# Redesigning a nanobody against a Bosea winged helix-turn-helix regulator

The target is a winged helix-turn-helix transcriptional regulator from Bosea.

Target sequence: MKTEDMLIGALLRVPAQAIQRRLIKELNAAGFDELRLPHMAVLQFPGPDKVRPGTLAERAGVSKQAINQLLRSLEGFGYIVRSDVQGEGGARLIHFTERGHAAFSKMVDVLRDIEREWSTELGPERFAQLKALLFLVWDSPLAR

Starting nanobody, numbered sequentially along the chain: EVQLVESGGGLVQAGGSLRLSCVASGIDISNNLVAWYRQPPGNERDWVATIYKEKTFYADSVKGRFTVSRDNAKNTLYLQMNSLEPEDTATYYCWDDDTDIWGQGTLVTVSS

The two are predicted to dock like this:
């Protein structure tokens, strides 16, 4: 199969899914064994700390009902709490607990490991170019 | 049909105790994340306690006073509430994560 036979959606989706599976595996191995793939809709960078549930739903491209179910799971496992004081717009903000911060920190460490592996496989210059191009798309109307 | 049915609510004086039950039918909750929430009058639902396998988790406001447990043979979730305070007045709901199903709730009123 050659590059011109692939569409960009598949080229992005497959590596992204592999990263997410790796993150859950490493988080579970580190003692956060309650976490499952759907929780990544909430935990993915930049994370839920000090964010409204509606913003998390928009980020993940899912309904408010779906995000609130995931938040209830994470709350029940002791990763997040809701603020006691409603923020602007009437919604309580999400905050990490100490355990939530620990899980998120581990996730970032694994992401750094993944980037080192990709840099080694592709070469540092090519990996840097890939990140730069992805950032241009991310910071553009194409991602909105 | 999956159903969760809460019971055991009622009127109790401050300092008293109640035990709430949540009977599940149509689903085996033995290994699920199952939780108690409460909705004080005029407020949103707040998380109270969770049981997942052998692990239990509690909101800070209820730690040391409430105990969540499960009887797998009866497919039933319990909430033992001790040292009740007027601030504990709420409708209590059980919730199952796998199905995203709520019970109908049971009212607990704590009088001074």
């Amino acid at each position: 199969m050659k590059t011109e036979d692939m569409l960009i959606g598949a080229l992005l989706r497959v590596p992204a899914q592999a990263i997410q599976r790796r993150l859950i595996k490493e988080l579970n191995a580190a003692g956060f064994d309650e976490l499952r793939l759907p929780h990544m809709a909430v935990l993915q960078f930049p994370g839920p700390d000090k964010v409204r549930p509606g913003t998390l739903a928009e980020r993940a491209g899912v309904s408010k009902q779906a995000i609130n179910q995931l938040l209830r799971s994470l709350e029940g496992f002791g990763y997040i709490v809701r603020s006691d004081v409603q923020g602007e717009g009437g919604a309580r903000l999400i905050h990490f607990t100490e355990r939530g911060h620990a899980a998120f920190s581990k996730m970032v460490d694994v992401l750094r490991d993944i980037e080192r592996e990709w840099s080694t496989e592709l070469g540092p210059e090519r990996f840097a170019q890939l990140k730069a191009l992805l950032f241009l798309v991310w910071d553009s109307p194409l991602a909105r | 049909e999956v159903q969760l049915v809460e019971s055991g609510g009622g009127l109790v004086q401050a300092g008293g105790s109640l035990r709430l039950s949540c009977v599940a039918s149509g689903i085996d909750i033995s290994n699920n994340l199952v939780a108690w929430y409460r909705q004080p009058p005029g407020n949103e639902r707040d998380w109270v306690a969770t049981i997942y396998k052998e692990k239990t988790f509690y909101a800070d406001s209820v730690k040391g006073r409430f105990t969540v447990s499960r009887d797998n043979a009866k497919n039933t979730l319990y909430l033992q509430m001790n040292s009740l305070e007027p601030e504990d007045t709420a409708t209590y709901y059980c919730w199952d994560d796998d199905t995203d199903i709520w019970g109908q709730g049971t009212l607990v009123t704590v009088s001074s």

All structures and binding outcomes here are computational estimates, and none has been measured.

## Design 1: Y52L/F57L

The starting nanobody is the first template. In its CDR2, Y52 rests against target E34 and F77 and hydrogen-bonds to R36, while F57 lies on target G76 and F77. With leucine at both positions, predicted affinity is lower, and the complex cannot be modelled reliably. Losing both rings may leave target F77 poorly covered.

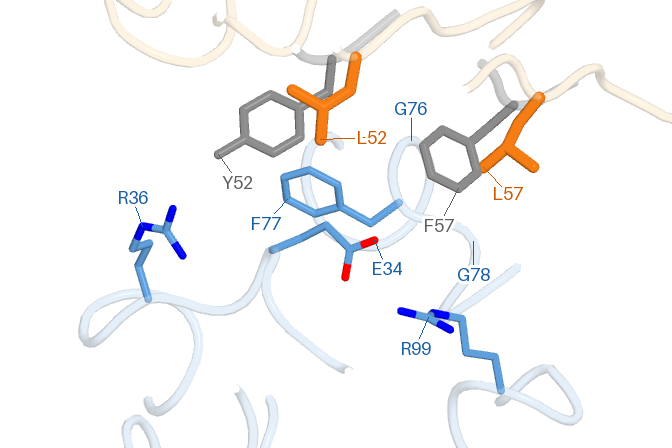
Y52L/F57L near target E34, R36, G76 and F77, with old side chains in gray, new ones in orange and target residues in blue. These views use one predicted model apiece and draw its polar contacts as dashes; the text goes by what most predictions agree on, which may be fewer bonds.

## Design 2: D97E

D97, in CDR3, makes a backbone hydrogen bond to target Q69. Lengthening it to glutamate gives higher predicted affinity. E97 keeps that bond and adds a salt bridge to target R36 and a hydrogen bond to S73, probably because the extra methylene brings its carboxylate within reach. This becomes the template.

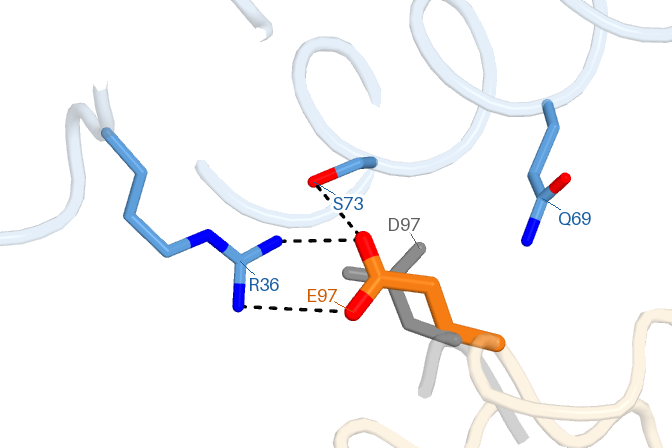
D97E with target R36, Q69 and S73.

## Design 3: Y52E/D100Q

Binder Y52 now leans only on target F77. D100, in CDR3, touches target Q69, hydrogen-bonds to Q65 and pairs with R72. Predicted affinity is much lower after the two changes, and no dependable binding mode emerges. Either the missing ring or the neutralized charge at position 100 could be responsible.

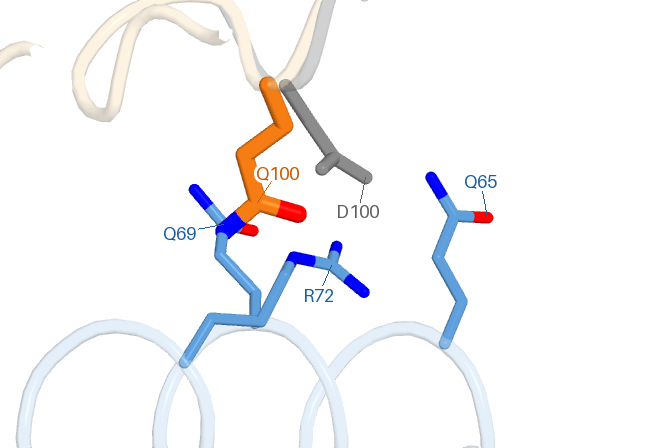
D100Q, overlaid on the template's pose, with target Q65, Q69 and R72.

## Design 4: E97M

Methionine replaces the binder glutamate that bonds with target R36, Q69 and S73. The result is a much lower predicted affinity, with the nanobody's placement uncertain. Methionine cannot form a salt bridge, and this template may depend on the glutamate's polar contacts.

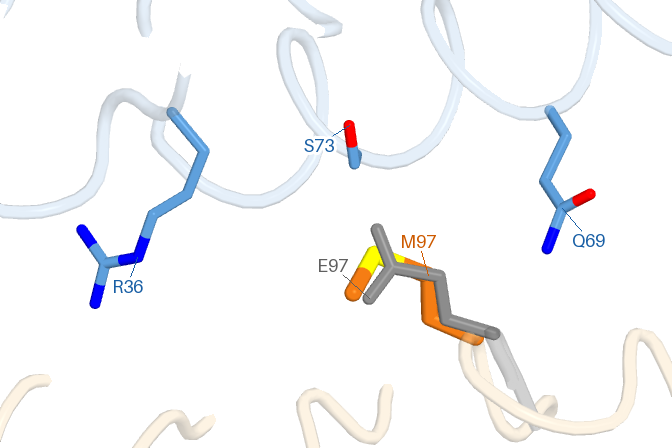
E97M with target R36, Q69 and S73.

## Design 5: F57Y

Binder F57, which touches target E34, G76 and F77, gains a hydroxyl. Predicted affinity is about the same. Y57 stays against G76 and F77 and hydrogen-bonds to E34, but binder K55 loses its salt bridge to that glutamate. The gain and loss may cancel, and the template keeps F57.

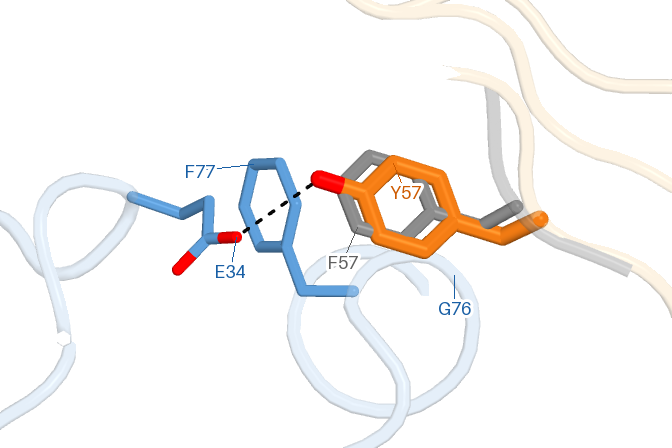
F57Y with target E34, G76 and F77.

## Design 6: L33Q/D98N

L33, in CDR1, sits against target S73 and F77, while D98, in CDR3, only grazes target Q69. Together, the changes make predicted affinity much higher.

Q33 keeps the F77 contact and hydrogen-bonds to both the side chain and backbone of target S73. N98 remains peripheral. Elsewhere, binder T50 gains a hydrogen bond to the target G76 backbone, and binder Y52 touches target E34 again. Some contacts disappear, including the bond from binder D100 to target Q65.

Glutamine plausibly suits a site that offers polar partners beside a ring, but neither change is tested alone, so the credit belongs to the pair. Both join E97 in the template.

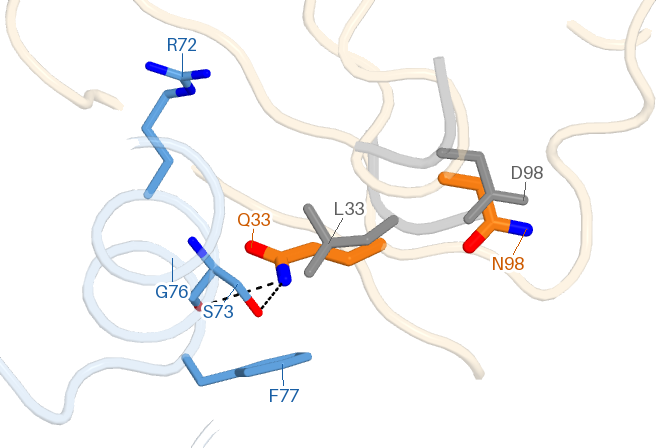
L33Q/D98N with target R72, S73, G76 and F77.

## Design 7: Y52S/D100P

Binder Y52 contacts target E34 and F77, and binder D100 contacts target Q69 and R72. Serine and proline in their place leave predicted affinity much lower, without a trustworthy model of the complex. Serine offers little surface, while proline removes a charge and constrains the loop. Their effects cannot be separated.

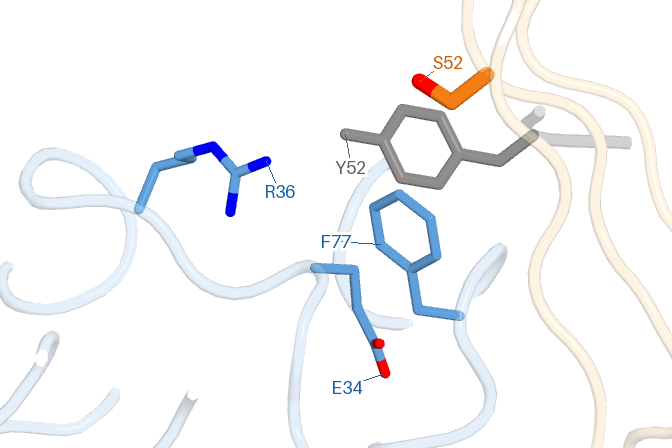
Y52S with target E34, R36 and F77.

## Design 8: F57W

A larger ring replaces binder F57, which lies across target E34, G76 and F77. This leaves predicted affinity essentially unchanged. W57 still touches E34 and F77, and trades the G76 contact for a hydrogen bond to the F77 backbone. The site appears to have spare room without rewarding bulk, so F57 stays.

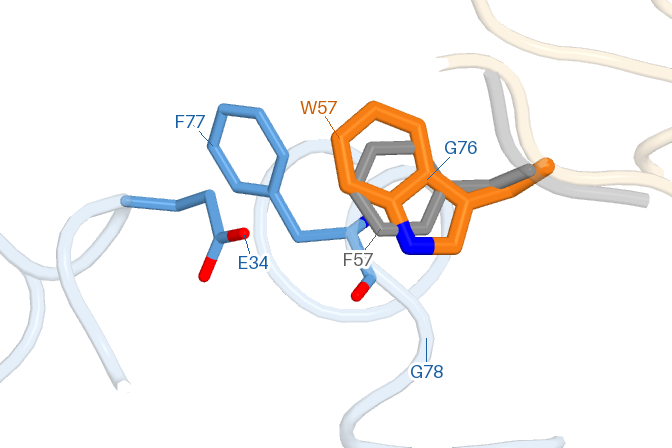
F57W with target E34, G76 and F77.

## Design 9: Y52A/E97L

These changes remove the binder's tyrosine ring from target E34 and F77, and its carboxylate from target R36 and S73. Predicted affinity is lower, and the template stands. A52 touches only F77. L97 keeps the backbone bond to target Q69 and nestles against Q69 and S73. That packing may partly offset the lost ring and salt bridge, though leucine is not tested alone.

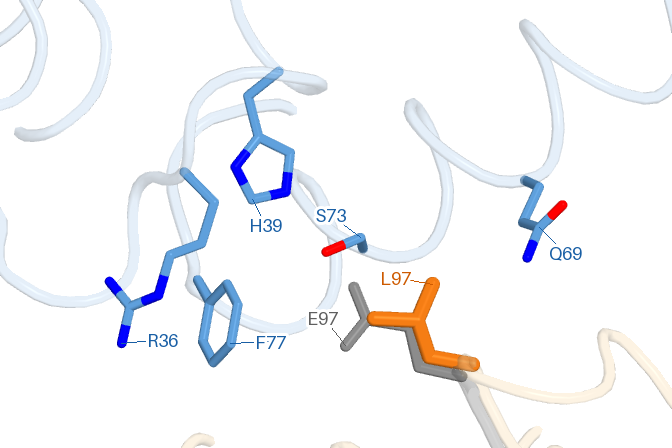
E97L with target R36, Q69 and S73.

## Design 10: Y52R

Arginine takes the place of binder Y52, next to target E34 and F77. Much lower predicted affinity follows. R52 still reaches F77, but loses E34 and brings a positive charge close to target R36. Repulsion probably adds to the cost of losing the ring.

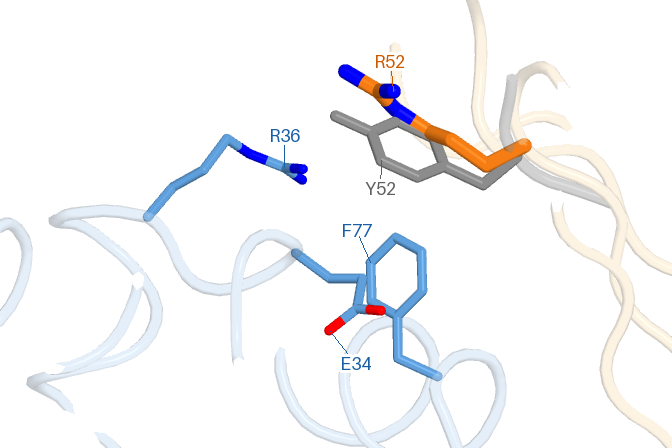
Y52R with target E34, R36 and F77.

## Design 11: T50Y

T50, in CDR2, fits against target G76 and hydrogen-bonds to its backbone. With tyrosine here, predicted affinity is much lower and the binding geometry is unresolved. Glycine lets a partner approach its helix closely, so there may be no room for a ring where threonine fits.

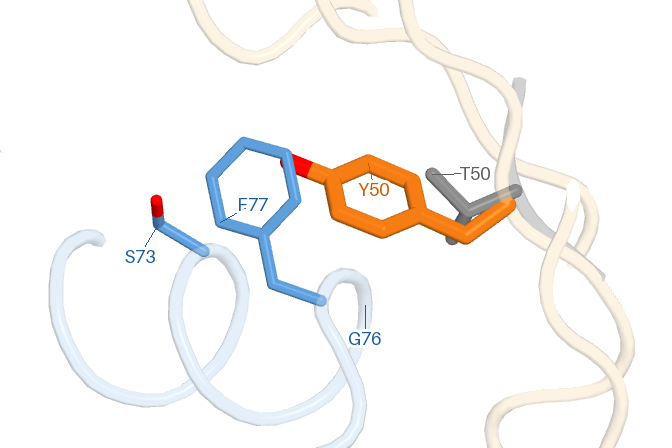
T50Y, overlaid on the template's pose, with target S73, G76 and F77.

## Design 12: F57M

A flexible side chain replaces the binder ring that covers target E34, G76 and F77. There is no clear shift in predicted affinity. M57 only brushes target G76, F77 and G78, and binder Q33 and T50 lose hydrogen bonds to target S73 and G76, respectively. The contacts do not explain why this costs so little. The template retains F57.

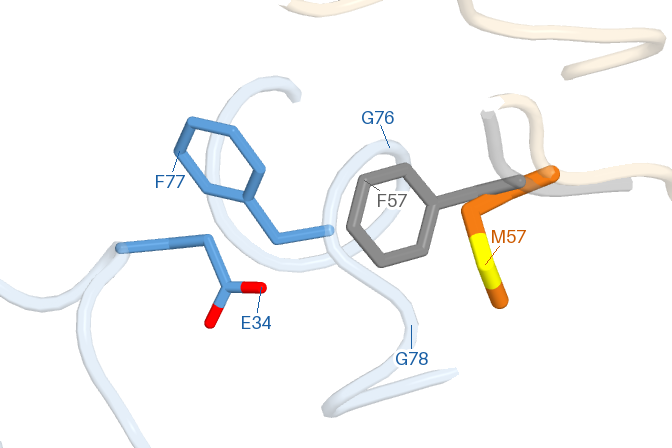
F57M with target E34, G76, F77 and G78.

## Design 13: Y52L

Binder Y52, against target E34 and F77, now becomes leucine with no accompanying change. Predicted affinity is much lower. L52 keeps the F77 contact but not E34, and binder E97 loses its hydrogen bond to target S73. Hydrophobicity alone seems unable to replace tyrosine's reach and flat shape.

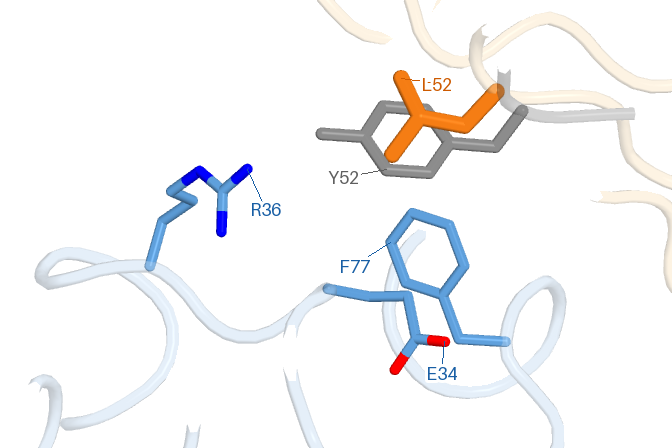
Y52L with target E34, R36 and F77.

## Design 14: Y52N

A small polar amide replaces binder Y52 beside target E34 and F77. This too gives much lower predicted affinity, and the nanobody finds no convincing placement. Hydrogen-bonding ability is apparently no substitute for the ring.

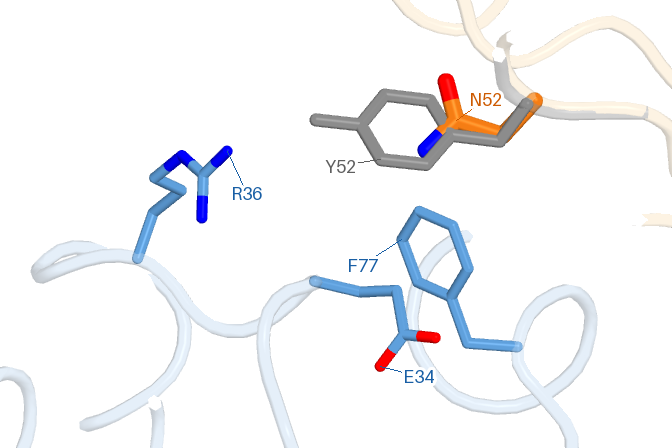
Y52N with target E34, R36 and F77.

## Design 15: E97M

The change from design 4 returns on a template carrying Q33 and N98. Binder E97 still pairs with target R36 and hydrogen-bonds to Q69 and S73. This time predicted affinity is higher.

M97 keeps the backbone bond to target Q69 and lies along Q69 and S73. The salt bridge is gone, but binder Y52 regains its hydrogen bond to target R36, and binder K53 moves near that arginine despite their like charges.

One possible reason for the reversal is that binder Q33 now satisfies target S73, making the carboxylate dispensable and packing more useful. A change rejected in one background can succeed in another, and M97 enters the template.

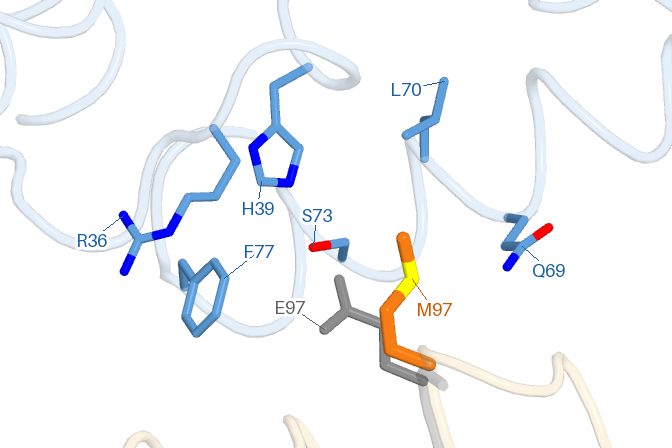
E97M with target R36, Q69, S73 and F77.

## Design 16: Y52N

Asparagine is tried on the new template, where binder Y52 touches target E34 and F77 and hydrogen-bonds to R36. Predicted affinity is again much lower. N52 makes no lasting contact with the target, probably because it is too short to span the gap that tyrosine fills.

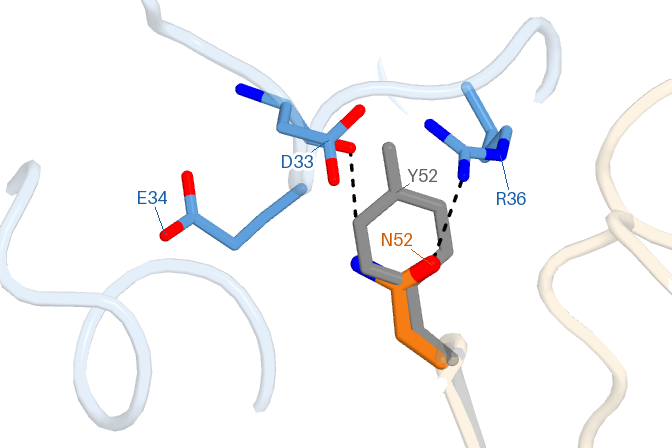
Y52N, with the template overlaid on the new pose, near target D33, E34 and R36.

## Design 17: K53W/D100Y

K53, in CDR2, sits near the like-charged target R36, while binder D100 touches target Q69 and forms a salt bridge with R72. Aromatic residues at both sites yield much lower predicted affinity and an unreliable model. Any relief of repulsion may be outweighed by the lost salt bridge or the added bulk.

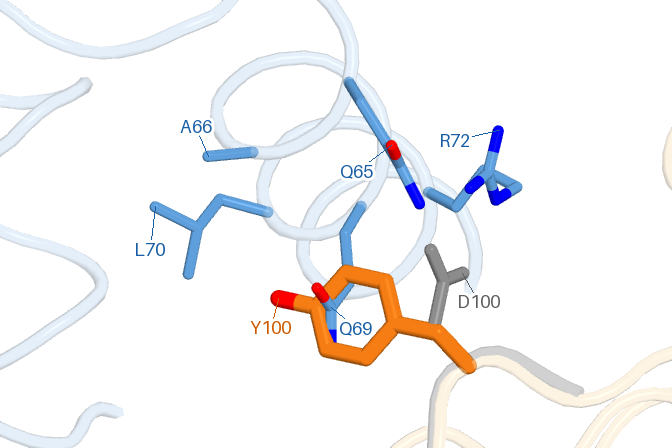
D100Y, overlaid on the template's pose, with target Q65, Q69 and R72.

## Design 18: W95N

W95, at the base of CDR3, lies against target R72. Shrinking it to asparagine makes predicted affinity much lower. N95 has no stable target contact, and binder M97 shifts its packing from target Q69 to R72. The broad indole probably both cradles the arginine and supports the loop.

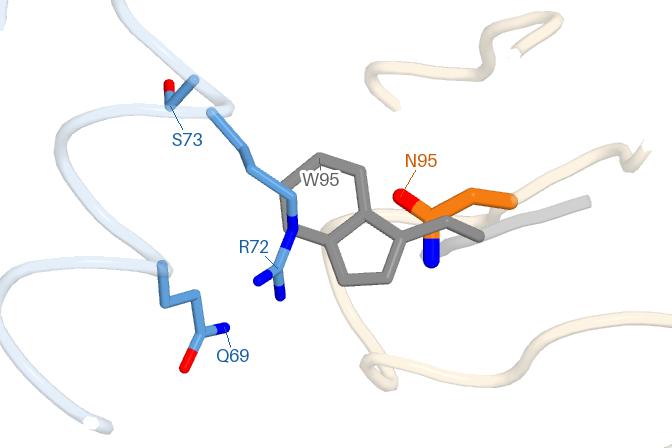
W95N with target Q69, R72 and S73.

## What the target wants from a binder

The best design overall is design 15, which differs from the start by L33Q/D97M/D98N. Its predicted affinity is much higher than the starting nanobody's, and its interface is modelled with confidence.

Final sequence: EVQLVESGGGLVQAGGSLRLSCVASGIDISNNQVAWYRQPPGNERDWVATIYKEKTFYADSVKGRFTVSRDNAKNTLYLQMNSLEPEDTATYYCWDMNTDIWGQGTLVTVSS

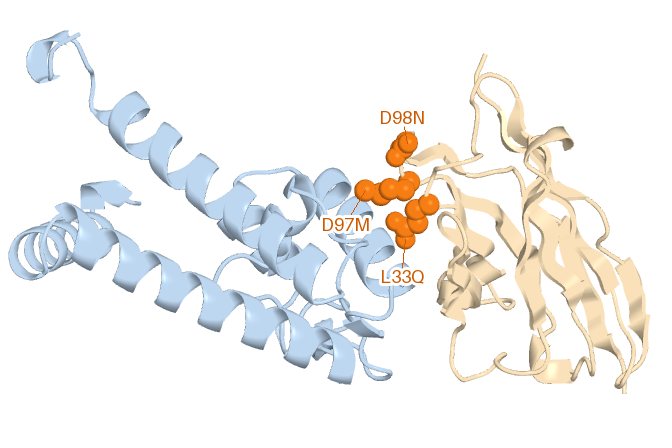
The final complex, with the target in pale blue, the binder in pale orange and side chains that differ from the start as orange spheres.

The predictions favor a binder that closely covers the target's helical surface from Q69 to F77 and reaches the loop bearing E34 and R36. Tyrosine at binder position 52 links these regions, and every design replacing it has lower predicted affinity. Binder W95 is favored against target R72, as is the compact T50 against target G76. Position 57 is more forgiving, with phenylalanine, tyrosine, tryptophan and methionine performing alike.

Around target S73, the preferred combination is binder Q33 for hydrogen bonding and M97 for packing, together with N98. With L33 and D98 still present, glutamate is favored at position 97 instead.

Complementary charges complete the modelled interface: binder D100 pairs with target R72, binder K55 with target D33 and E34, and binder E44 and D46 with target R92. None is tested alone, although every design replacing D100 fares much worse.

The predictions argue against a smaller or positively charged residue at binder position 52, a bulky ring at 50 and a small amide at 95. They also suggest judging each change in the template that will carry it.